Stepwise mutation of a minibinder against a nuclear transport factor 2 family protein

The target was a nuclear transport factor 2 family protein from Diaphorobacter, possibly a single domain of it.

Target sequence: MKRATTRAALLAGSPDEVEAAFYEALHTADLERLMACWADDDDVFCVHPGGGARVVGVQAIRELFASMLERGGLNVQPGEVVRMQSHGSAVHSVIEHVVVNLPDGPREALVHATNVYLKQPQGWRIVAHHASAAAAGERGAAPPRAHVLH

Starting binder, 77 residues: MPITREEVKRLVDMAIEQLKEQGEPPEAIELFRRRMEEMLNNPDLTPEEIFSAMVIGEEYLRYIYYMYKKARGARNQ

Computed backbone of the complex, before any changes:
Amino acid sequence: MKRATTRAALLAGSPDEVEAAFYEALHTADLERLMACWADDDDVFCVHPGGGARVVGVQAIRELFASMLERGGLNVQPGEVVRMQSHGSAVHSVIEHVVVNLPDGPREALVHATNVYLKQPQGWRIVAHHASAAAAGERGAAPPRAHVLH
Amino acid sequence: MPITREEVKRLVDMAIEQLKEQGEPPEAIELFRRRMEEMLNNPDLTPEEIFSAMVIGEEYLRYIYYMYKKARGARNQ
Repeated sequence: MKRATTRAALLAGSPDEVEAAFYEALHTADLERLMACWADDDDVFCVHPGGGARVVGVQAIRELFASMLERGGLNVQPGEVVRMQSHGSAVHSVIEHVVVNLPDGPREALVHATNVYLKQPQGWRIVAHHASAAAAGERGAAPPRAHVLH
Repeated sequence: MPITREEVKRLVDMAIEQLKEQGEPPEAIELFRRRMEEMLNNPDLTPEEIFSAMVIGEEYLRYIYYMYKKARGARNQ
């Protein structure tokens, strides 16, 4: 039986499915799956949460991710998402939990990411990932860990 | 419980030793150390900001190092 619905499944897919694949690929250091999430375009771009230059173009982004994932995946988990979507575009504001495992226990920082998706003929694709460290947010509060599922 | 600048400095030292034990490139570790030292000496940064930069800097060590090397290579041309 032909999988005639594969393209329809990708079109019926959502920015959420692309986003989940993106973060899972980062976690598992799956470069090919990660790059399949991105639009194959010279104008896509990525900005790292630690600052530095904007990386522009799918090939440059591939080179960056290949280097970044050389020795394993990133311990970055998406949490709360605020979503805005129109017919052919979506913008997600994602709270990312970045974790390092120090000898005496895990340590966590929050990153605000804005992910932009466009609906392409082959399905939804990332066209921009812009991340920055979350400053201490509101007075005396960090987002509760229980609010962000792991 | 609010984190202090002294505790962040202790955690940075711990992170440096962990990166060494994990076999990360010495140049990348030195870049991390210098960046964290600059932040620790900047009175305009809160301990929470420096702590977040430490966590991000350690987890994204290879990204930061890659960009640093790329910028340095461009200057030498």

All structures and outcomes described here were computed, and remain predictions that no measurement has verified.

In the first round, bearing Q18L/I56V/E59P/R62K, the binder was predicted to bind far less strongly. No reliable complex emerged. The binder's I56 had rested against target P49, V111 and A133, and its E59 had hydrogen-bonded to the backbone of target N75. Proline at 59 may have distorted the third helix, which supplied most of the interface, but the four mutations could not be separated.

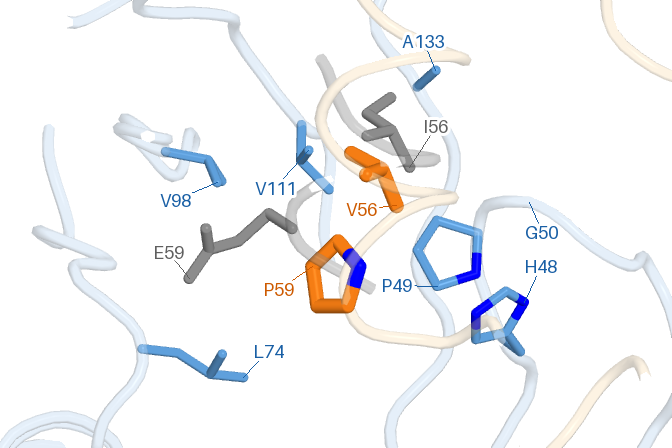
I56V and E59P near target P49, L74, V98 and V111, with old side chains in gray, new ones in orange and target residues in blue. Each close-up shows one of several predicted models, with close polar atoms joined by dashes; only those that persist from model to model count as bonds in the text.

The modeled complex in round two suggested that E58A tightened binding. Alanine kept the glutamate's contact with target V100, and the binder's Y63 gained a hydrogen bond to the backbone of target G51, although the first helix lost some contacts. Removing a charge from beside a hydrophobic valine plausibly helped, as may alanine's preference for helices. This design became the incumbent.

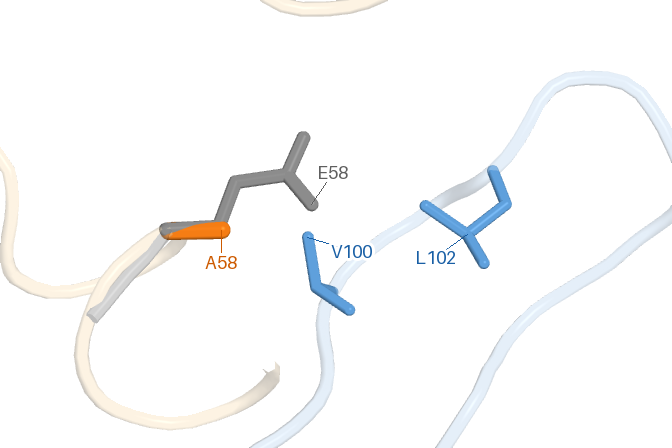
E58A beside target V100 and L102.

With V55T/Y63T in round three, the complex was expected to be less stable than the incumbent's. Threonine at 55 lost the valine's contacts with target V98 and R107, while threonine at 63 no longer reached target G50 and G51. A hydroxyl group may have suited the largely nonpolar site around 55 poorly, though either mutation could have been responsible.

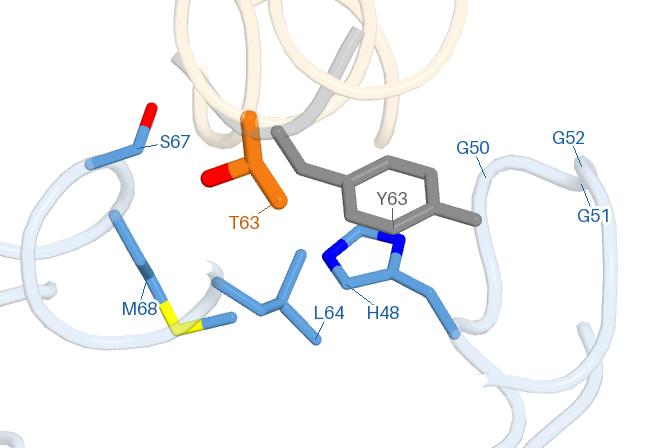
Y63T near target H48, G50, G51, L64 and M68.

For E48A/E49H/R62Y/Y66K, in round four, the prediction was a loss of affinity. Tyrosine at 62 exchanged target M68 for E70, and lysine at 66 kept target S67 but lost E63 and L64. Alanine at 48 still met target A136, while histidine at 49 made no lasting contact. Reduced hydrophobic cover of the target helix was one possible cause.

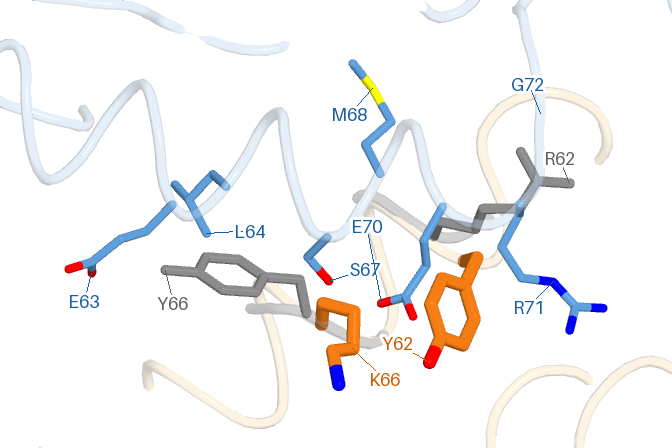
R62Y and Y66K along target E63, L64, S67, M68, E70 and R71.

Carrying E24D/V55A/Y60F/Y66Q in round five, the binder was predicted to bind much more weakly. It could not be placed with any certainty. In the incumbent, V55 had lain across target V98, V100 and A109, and Y60 among target H48, P49, M68, L74, V76 and V98. Trimming both of these well-surrounded side chains may have cost too much packing.

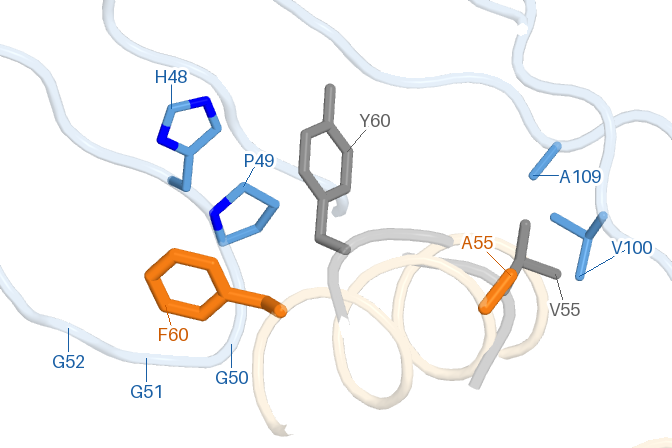
Y60F and V55A near target H48, P49, V100 and A109.

In round six, the model suggested that E59R/Y60Q loosened binding greatly. The binder shifted on the target. Arginine at 59 hydrogen-bonded to the backbone of target V99 and glutamine at 60 to that of P49, but the tyrosine's contacts with target L74, V76 and V98 disappeared, as did several made by the binder's V55. The new polar bonds apparently could not replace this hydrophobic packing.

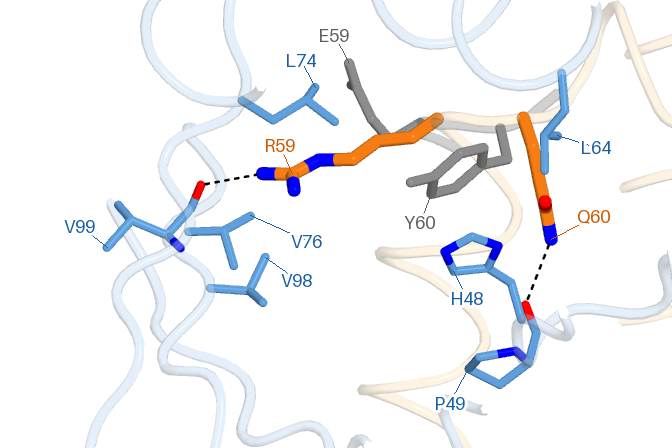
Y60Q and E59R near target P49, L74, V76, V98 and V99, with the old binder laid onto the new pose.

Once the binder acquired V55K/R62N in round seven, the complex was expected to be far less stable. No dependable binding mode was found. Lysine would have put a long, positive side chain where valine had fitted between target V98, V100 and the similarly positive R107. Asparagine may also have been too short to retain the arginine's contacts with target M68 and R71.

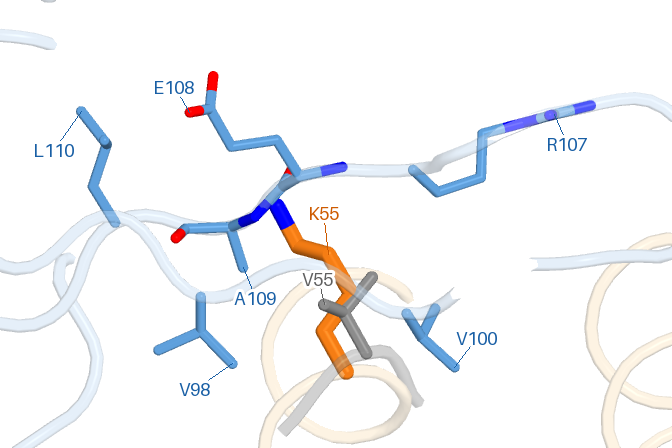
V55K near target V98, V100, R107 and A109, with the variant laid onto the earlier design's pose.

The predicted outcome of F51D/Y60K in round eight was reduced affinity. Aspartate at 51 formed a salt bridge with target R107, against which the phenylalanine had packed. Lysine at 60, however, only grazed the tyrosine's pocket and nearby target E96. The salt bridge probably failed to repay the loss of the ring from that pocket.

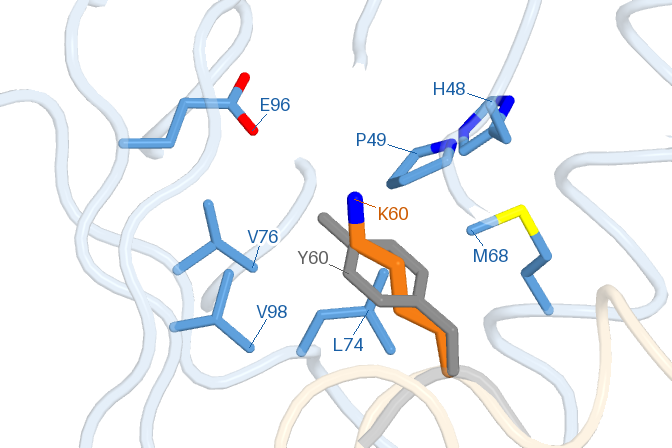
Y60K among target H48, P49, M68, L74, V76, E96 and V98.

Bearing E59Y in round nine, the binder was predicted to bind with about the same strength. Tyrosine gave up the glutamate's hydrogen bond to the backbone of target N75, but lay against target L74, N75 and V98, while its neighbors gained some contacts and lost others. That bond therefore seemed replaceable. The incumbent was retained.

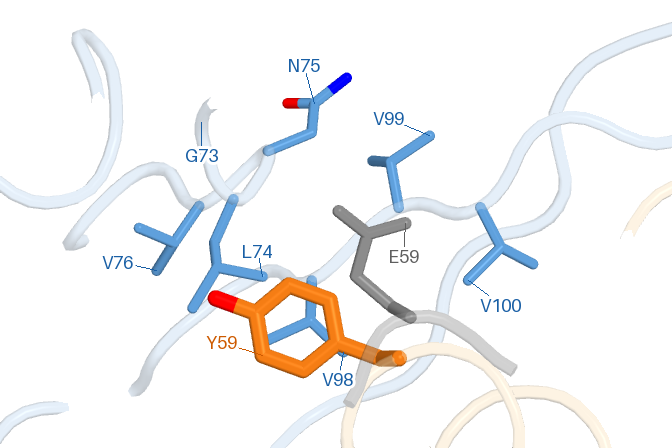
E59Y beside target L74, N75 and V98.

The modeled complex in round ten indicated that Y63P left binding essentially unchanged. Proline kept target H48 and M68 but lost G50, G51 and L64, while the binder's M14 and Q18 regained contact with target L102. Such tolerance was surprising within a helix, and suggested that V55T had mattered more than Y63T in round three. The mutation was not carried forward.

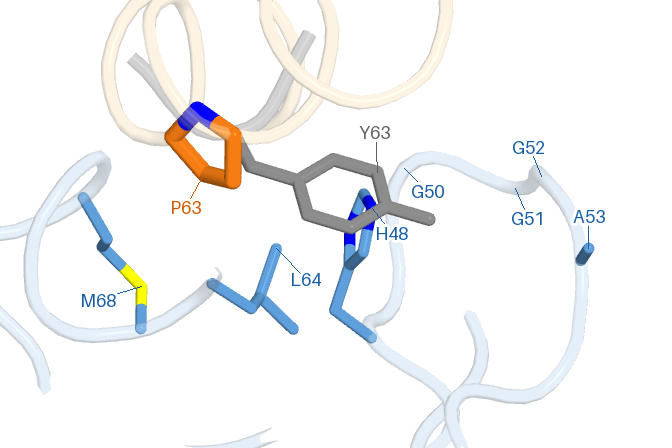
Y63P near target H48, G50, G51, L64 and M68.

With G23P/E59P in round eleven, a much less stable complex was expected. Proline at 23 lost the glycine's backbone hydrogen bond to target R71. Proline at 59 only brushed target L74, and beside it the binder's A58 left target V100 and its Y60 left V76 and V98. This pattern suggested a local distortion of the helix, although the loop mutation may have contributed.

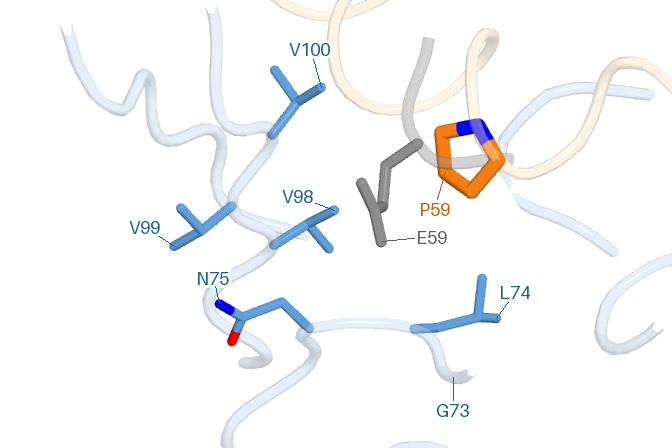
E59P near target L74, N75, V98 and V100.

For M14N/G23Y/S52Y/Y63S, in round twelve, a large loss of affinity was predicted. The model gave no credible complex. The binder's M14 had leaned on target P103 and D104, its G23 had bonded to target R71, and its S52 had only skimmed target A109, where a tyrosine might have been crowded. Since position 63 had tolerated proline, these three mutations were likelier causes than Y63S.

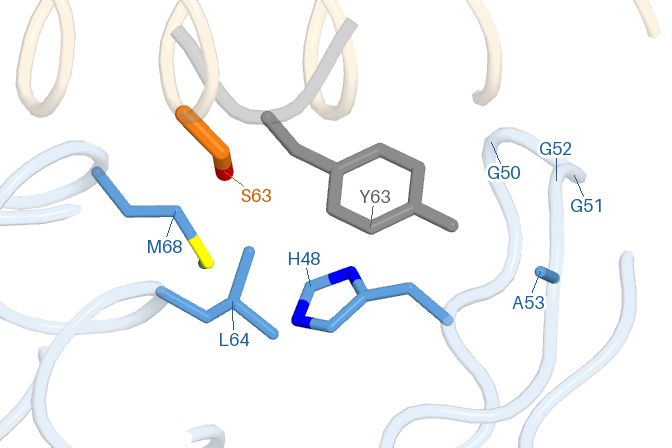
Y63S near target H48, G51, L64 and M68, with the variant laid onto the earlier design's pose.

Carrying R35Y/A58L in round thirteen, the binder was predicted to bind about as strongly as the incumbent, which stayed in place. Tyrosine at 35 lost the arginine's hydrogen bond to the backbone of target G50, and leucine at 58 touched target V100 just as alanine had. Either both mutations mattered little or their effects canceled.

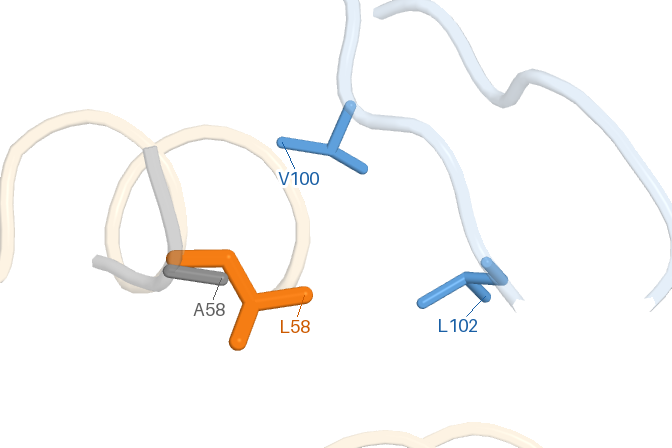
A58L beside target V100 and L102.

In round fourteen, the model suggested that E24D/F51Y/I56E/Y60R loosened binding. Aspartate at 24 and arginine at 60 formed salt bridges with target R71 and E96, respectively, and tyrosine at 51 bonded to the backbone of target E108. Yet glutamate at 56 lost target P49 and A133, and the arginine kept only H48 of the tyrosine's partners. Charge again appeared a poor substitute for nonpolar packing.

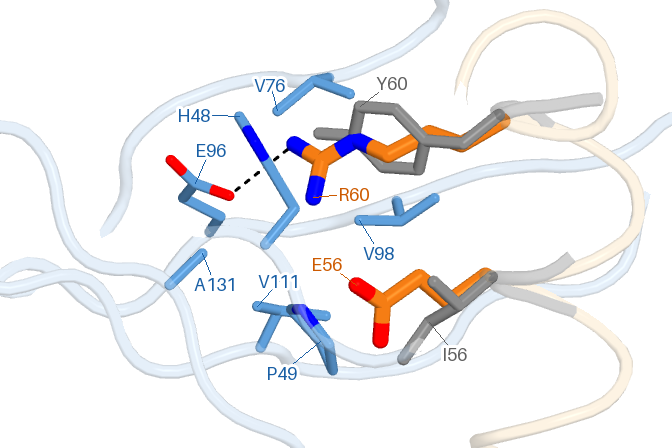
Y60R and I56E near target H48, P49, E96, V98 and V111.

With P25A/E59T in round fifteen, the complex was expected to be more stable. Position 25 had no lasting target contact before or after. Threonine at 59 dropped the bond to target N75 but kept V98, and the binder's I56 reached target A109. A compact, uncharged residue may have seated the helix better, though an indirect effect of P25A remained possible. Both mutations passed into the new incumbent.

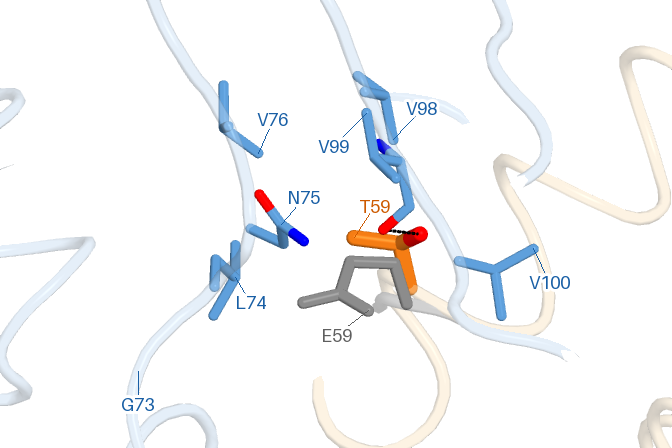
E59T beside target L74, N75, V98 and V100.

The prediction for E24D/E49K/V55A/Y63R in round sixteen was a steep fall in affinity. Arginine at 63 hydrogen-bonded to target H48 and the backbone of G51 and A53. However, positions 24 and 49 lost target R71 and A136, respectively, alanine at 55 hardly reached the surface that valine had covered, and the binder's Y60 left target V76 and V98. Weakened central packing probably outweighed the added bonds.

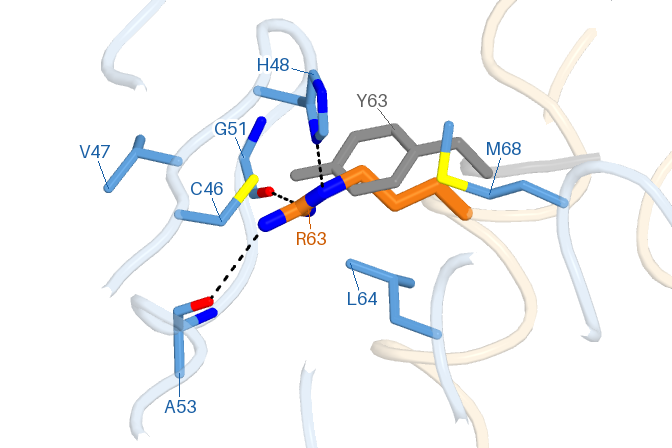
Y63R near target H48, G51, A53, L64 and M68.

Bearing Y66N in round seventeen, the binder was predicted to bind less strongly. Asparagine hydrogen-bonded to target S67 but lost the tyrosine's contact with L64, and the binder's R62 came close to the like-charged target R71. Asparagine is poorly suited to helices, which may have unsettled this stretch of the binder.

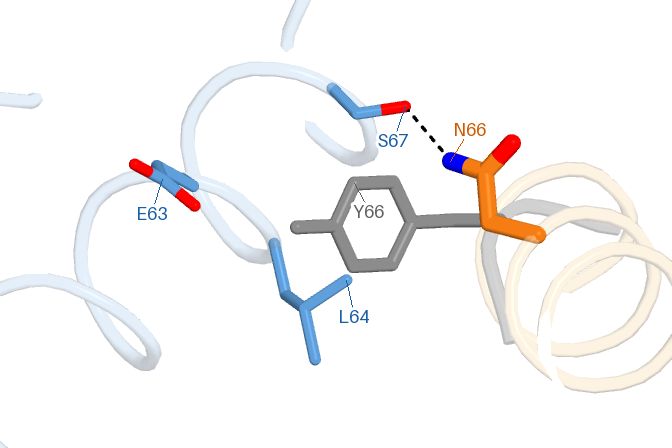
Y66N beside target E63, L64 and S67.

The modeled complex in round eighteen suggested that A25D/F51L/Y66A/K70L tightened binding. None of the new side chains held a steady target contact, so the former packing of position 51 on target R107 and of 66 on target L64 and S67 was lost. Elsewhere, the binder's R10 formed a salt bridge with target D104, L11 met target R107 and R62 bonded to the backbone of target S67, while Y60 left target L74 and V76. The contacts did not clearly explain the gain, although the tolerance of alanine at 66 suggested that helix stability mattered more there than the ring. All four mutations were kept.

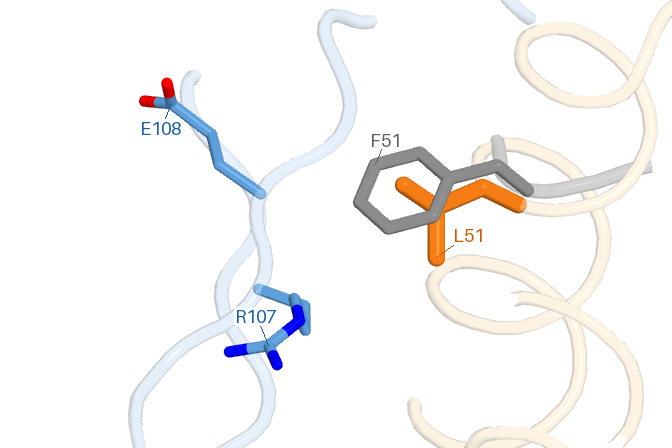
F51L beside target R107 and E108.

This incumbent was the best design overall. It differed from the start by P25D/F51L/E58A/E59T/Y66A/K70L, and was predicted to bind far more strongly, through a confidently modeled interface.

Final binder: MPITREEVKRLVDMAIEQLKEQGEDPEAIELFRRRMEEMLNNPDLTPEEILSAMVIGATYLRYIYAMYKLARGARNQ

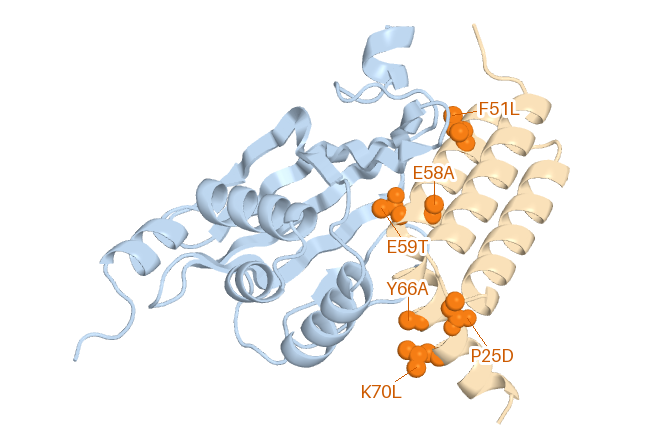
The whole final complex, with the target in pale blue, the binder in pale orange and side chains that differ from the start as orange spheres.

Taken together, the predictions favored a nonpolar core on the binder's third helix: valine at 55 against target V98, V100 and A109, isoleucine at 56 against target P49, V111 and A133, and tyrosine at 60 against target H48, P49 and M68. Every variant that altered these residues fared worse, although none altered one alone. Beside them, small uncharged residues were favored, with alanine at 58 supported by a single mutation and threonine at 59 only as part of a pair. Around this core, the best design retained the binder's R10, M14 and Q18 against target N101 to D104, G23 against target R71, and R62 along target S67 to R71. Aromatic rings at 51, 63 and 66 appeared dispensable. The predictions argued against proline at 59, asparagine at 66, and smaller or charged residues at 55, 56 and 60, even where the change brought new salt bridges or hydrogen bonds.